Biochemist: The target is human pleckstrin homology-like domain family B member 1 (PHLDB1), with this sequence: SKVCRGYLVKMGGKIKSWKKRWFVFDRLKRTLSYYVDKHETKLKGVIYFQAIEEVYYDHLRSAAKKRFFRFTMVTESPNPALTFCVKTHDRLYYMVAPSAEAMRIWMDVIVTGAE

The starting binder is a nanobody: EVQLVESGGGLVQPGGSLRLSCAASGFTFDDYWMSWVRQAPGKGLEWIGRIYSGGSTSYNPSLKSLVTISRDNSKNTLYLQMNSLRAEDTATYYCARELYFKRTDSSGKTTYYMDVWGQGTTVTVSS

What is the site like?

Structural biologist: On the target, a strand from Glu53 to Tyr57 lies beside a helix bearing Arg104, Met107, Asp108 and Val111, with Glu115 just beyond. All structures and binding outcomes here are computed, not measured. Numbering runs sequentially along each chain, without an antibody scheme.

Biochemist: Which binds more tightly, the nanobody with Trp33Tyr/Arg103Lys or its parent?

Structural biologist: Probably the parent, by prediction. Its CDR1 Trp33 rests against target Met107 and Val111 and hydrogen-bonds to Asp108, while its CDR3 Arg103 bonds to the target backbone at Phe49, Ile52 and Ala114. Lysine may not reproduce that network, but this design cannot be placed reliably.

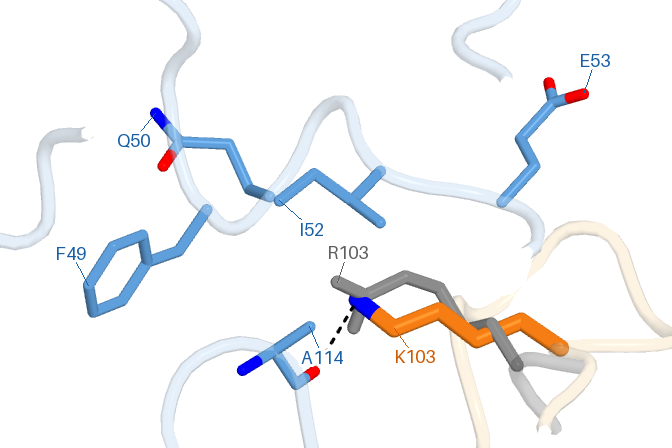
Binder Arg103Lys near target Phe49, Ile52 and Ala114, with the old side chain gray, the new one orange and target residues blue. Throughout, dashed lines are the polar contacts of just the one model drawn; only those that persist from model to model count as bonds in the text.

Biochemist: What is your verdict on Ser53Ile?

Structural biologist: Unfavourable; predicted binding goes down. In CDR2, Ser53 sits against target Arg104, its backbone hydrogen-bonded to Asp108. Branched isoleucine may crowd that spot, though its position is uncertain.

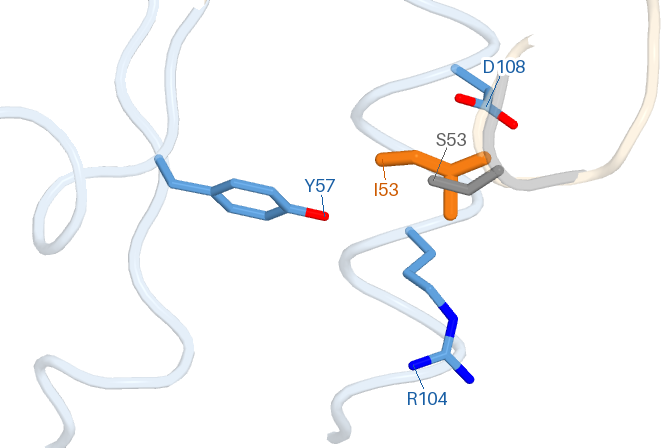
Binder Ser53Ile with target Tyr57, Arg104 and Asp108.

Biochemist: Would Trp33Tyr/Ser58Asn hurt the grip?

Structural biologist: Yes, it probably weakens predicted binding. The binder's CDR2 Ser58 only grazes target Glu115, so I suspect the replacement of its well-engaged Trp33, but no dependable model confirms that.

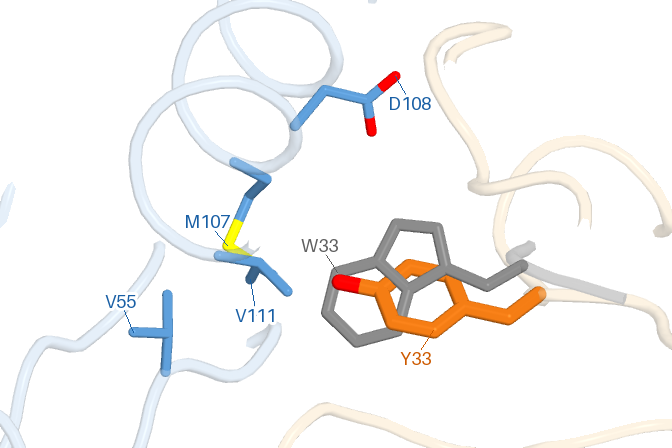
Binder Trp33Tyr with target Met107, Asp108 and Val111.

Biochemist: How does Trp33Tyr/Glu98Asp compare with the parent?

Structural biologist: The parent is predicted to bind more tightly. Its CDR3 Glu98 has no lasting target contact, and the new arrangement is unresolved. Suspicion again falls on tyrosine, although the other swap could alter the loop.

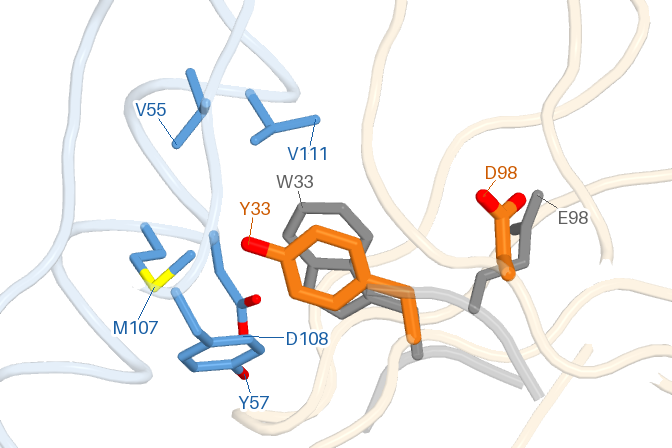
Binder Trp33Tyr/Glu98Asp with target Tyr57, Met107, Asp108 and Val111.

Biochemist: And your verdict on Trp33Phe?

Structural biologist: Favourable; predicted binding goes up, making this the parent. Phenylalanine keeps the packing against target Met107 and Val111 without the bond to Asp108, suggesting that a nonpolar ring suffices. Nearby, binder Ser53 gains a hydrogen bond to target Tyr57, while binder Asp31 switches its bond from Tyr57 to His59.

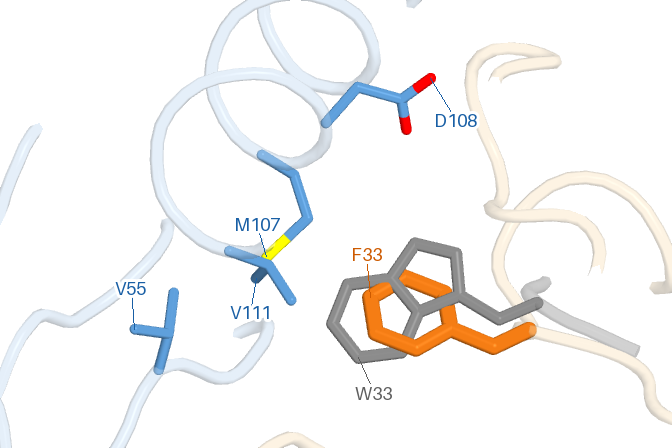
Binder Trp33Phe with target Met107, Asp108 and Val111.

Biochemist: Would Phe33Tyr/Ser56Arg weaken this parent's hold?

Structural biologist: Yes, greatly, in the prediction. CDR2 Ser56 hydrogen-bonds to target Asp108. Arginine may be too long there despite its complementary charge, and tyrosine adds a hydroxyl beside a nonpolar patch. Without a trustworthy structure, both explanations are guesses.

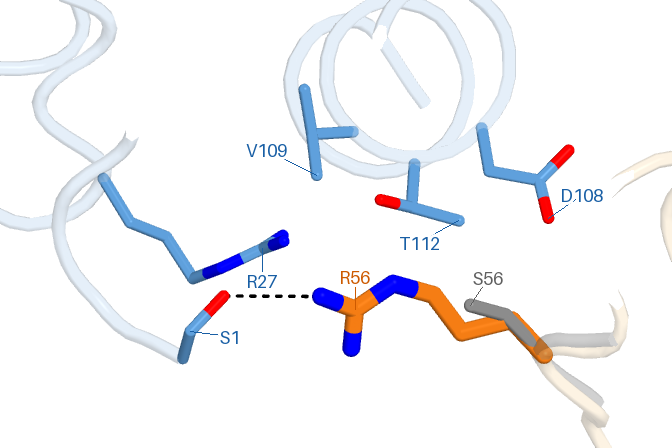
Binder Ser56Arg with target Arg27, Asp108 and Thr112.

Biochemist: Which binds better, Phe33Tyr/Tyr100Thr or the parent?

Structural biologist: The parent, by a wide predicted margin. Its CDR3 Tyr100 lies against target Tyr56 and Arg61, which little threonine might not reach. The design has no clear placement, and either swap could be responsible.

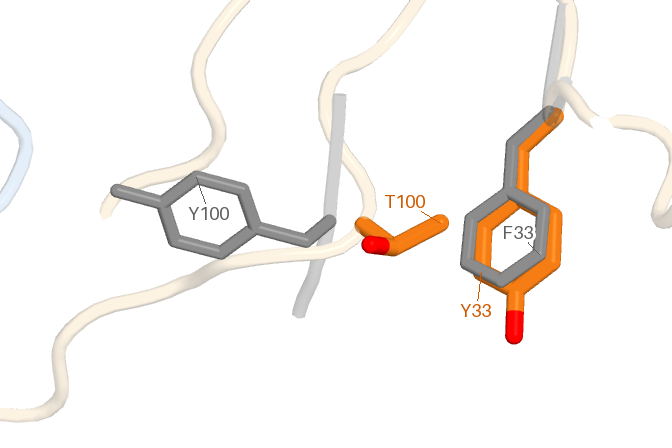
Binder Phe33Tyr/Tyr100Thr, with the old binder overlaid on the new pose and no target residue close enough to draw.

Biochemist: How would you judge Phe33Tyr/Phe101Leu?

Structural biologist: Very unfavourable; computed binding falls sharply. CDR3 Phe101 spans the target's strand and helix, touching Val55, Val111 and Ala114 and pairing its backbone with Val55. Leucine may fill that space poorly, but the geometry is uncertain and the tyrosine swap confounds matters.

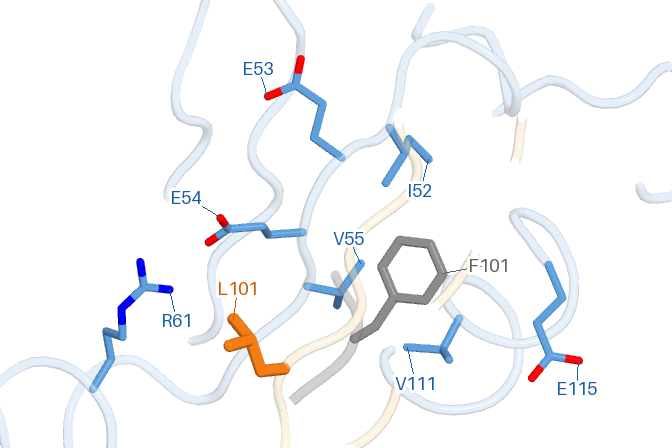
Binder Phe101Leu with target Glu54, Val55, Val111 and Glu115.

Biochemist: Would Asp31Leu/Arg103Lys hurt binding?

Structural biologist: Yes, a large loss is predicted. CDR1 Asp31 forms a salt bridge with target Arg104, which leucine cannot make. Lysine lacks the branched hydrogen-bond donor group that binder Arg103 offers the target backbone. Either could matter, as no convincing complex emerges.

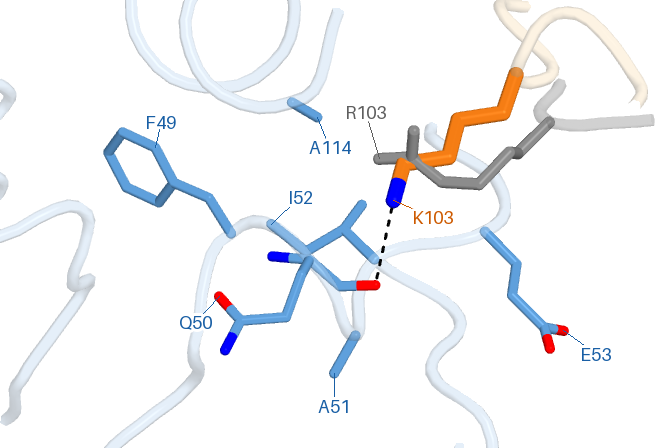
Binder Arg103Lys with target Phe49, Ile52, Glu53 and Ala114.

Biochemist: Between Phe33Tyr/Leu99Trp and the parent, which holds tighter?

Structural biologist: The parent is expected to. CDR3 Leu99 has no persistent contact, whereas tryptophan reaches target Tyr56, Leu60, Arg61 and Ala64. Yet binder Tyr33 only brushes target Met107 and Val111. Added contacts apparently need not compensate for loosened helix packing.

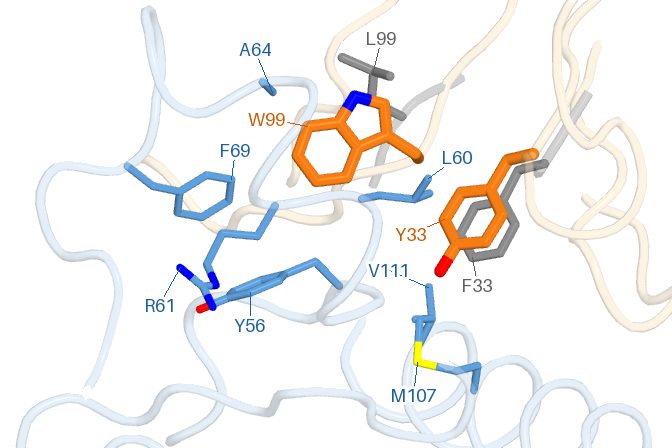
Binder Phe33Tyr/Leu99Trp with target Tyr56, Leu60, Met107 and Val111.

Biochemist: What verdict does Phe33Trp/Glu98Asp/Tyr100Lys/Asp105Pro get?

Structural biologist: Favourable; modelled binding rises, and all four swaps carry forward. Binder Lys100 keeps contact with target Tyr56 and adds a salt bridge to Glu54. The restored Trp33 meets target Val55, Met107 and Val111 and hydrogen-bonds to Tyr57 and Asp108. In CDR3, Asp98 skims target Tyr57, and position 105 stays unengaged. Charge pairing plausibly helps, but no swap is isolated.

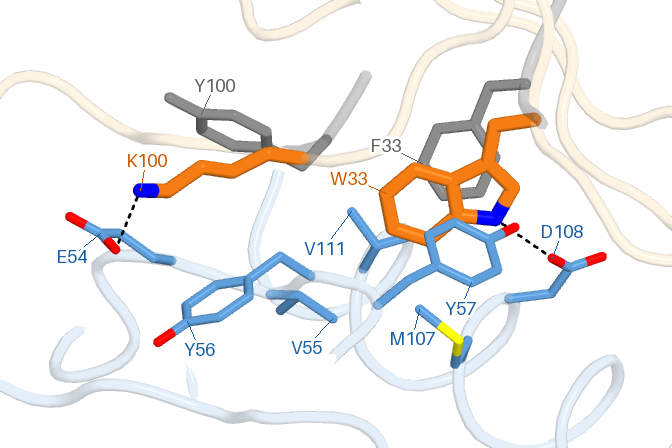
Binder Phe33Trp/Tyr100Lys with target Glu54, Tyr56, Tyr57 and Asp108.

Biochemist: Would Gly54Tyr/Leu99Ile/Lys102Ile/Thr104Asn/Ser107Thr loosen the grip?

Structural biologist: No, predicted binding improves greatly, and this becomes the parent. CDR2 Tyr54 keeps glycine's backbone bond to target Asp108 and adds packing against Arg104 and Ile105. Binder Ile99 loses leucine's backbone pairing with target Tyr57, and binder Ile102 trades contact with target Glu54 for a glancing touch on Glu53. Binder positions 104 and 107 remain unengaged. Elsewhere, binder Asp30 gains a salt bridge to target Arg104. Covering more helix may explain the gain, though the five swaps cannot be separated.

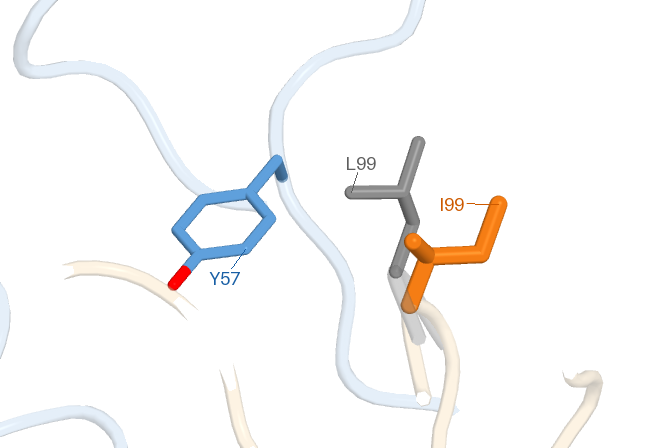
Binder Leu99Ile with target Tyr57.

Biochemist: Which is tighter, Asp31Leu/Tyr54Arg/Lys109Glu or the parent?

Structural biologist: Neither; their predictions look equivalent, so the parent stays. Binder Leu31 gives up the salt bridge to target Arg104 but meets Ala100 and Met103, perhaps an even trade. Binder Arg54 retains tyrosine's contacts, presumably through its long side chain. CDR3 position 109 makes no stable contact either way.

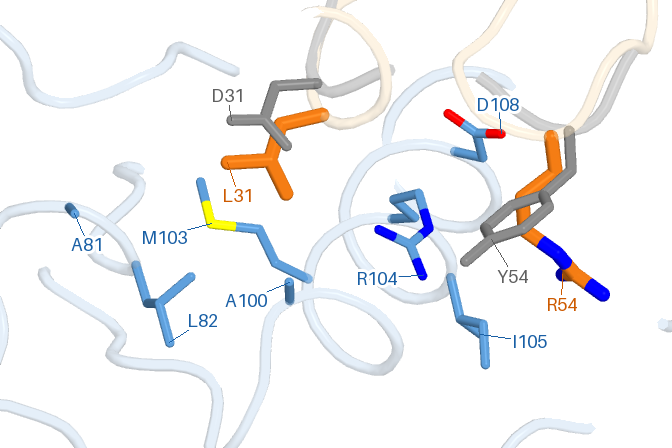
Binder Asp31Leu/Tyr54Arg with target Ala100, Met103, Arg104 and Ile105.

Biochemist: How do you rate Ile102Arg/Lys109Glu?

Structural biologist: Unfavourable; predicted binding drops. Binder Arg102 lies against target Glu54 without a salt bridge, and binder Glu109 stays unengaged. The binder's Phe101 and Arg103 lose packing against target Ile52 and Glu53 respectively, but the previous design shares those losses, so the contacts don't readily explain this.

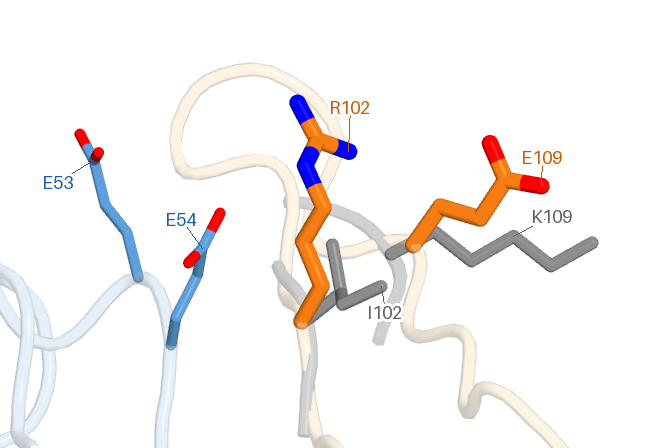
Binder Ile102Arg/Lys109Glu with target Glu53 and Glu54.

Biochemist: Which design is best overall?

Structural biologist: The one carrying Gly54Tyr/Glu98Asp/Leu99Ile/Tyr100Lys/Lys102Ile/Thr104Asn/Asp105Pro/Ser107Thr, with Trp33 restored. It has a confidently modelled interface and far better predicted binding than the start. Its sequence is: EVQLVESGGGLVQPGGSLRLSCAASGFTFDDYWMSWVRQAPGKGLEWIGRIYSYGSTSYNPSLKSLVTISRDNSKNTLYLQMNSLRAEDTATYYCARDIKFIRNPSTGKTTYYMDVWGQGTTVTVSS

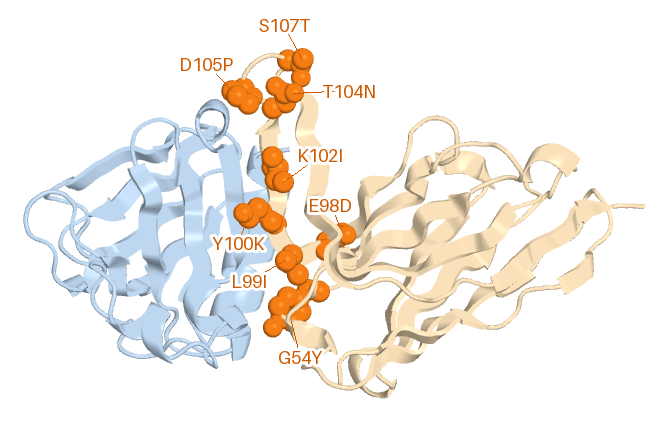
The whole complex, with the target pale blue, the binder pale orange and side chains differing from the start as orange spheres.

Biochemist: So what does this target want from a binder?

Structural biologist: Along the helix, the predictions favor tryptophan or phenylalanine at binder position 33, against target Met107 and Val111. In CDR2, they favor small serines at 53 and 56 and a large side chain at 54, tyrosine or perhaps arginine. Binder Asp30 and Asp31 complement target Arg104, though the second aspartate appears replaceable, while binder Arg50 and Tyr52 hold target Glu115.

Along the strand, they favor binder Lys100 opposite target Glu54, binder Phe101 bridging to the helix, and binder Arg103 bonding to the target backbone. In the binder, avoid isoleucine at 53. Be wary also of tyrosine at 33 and lysine at 103: every design containing them fares worse or probably worse, although always alongside another swap.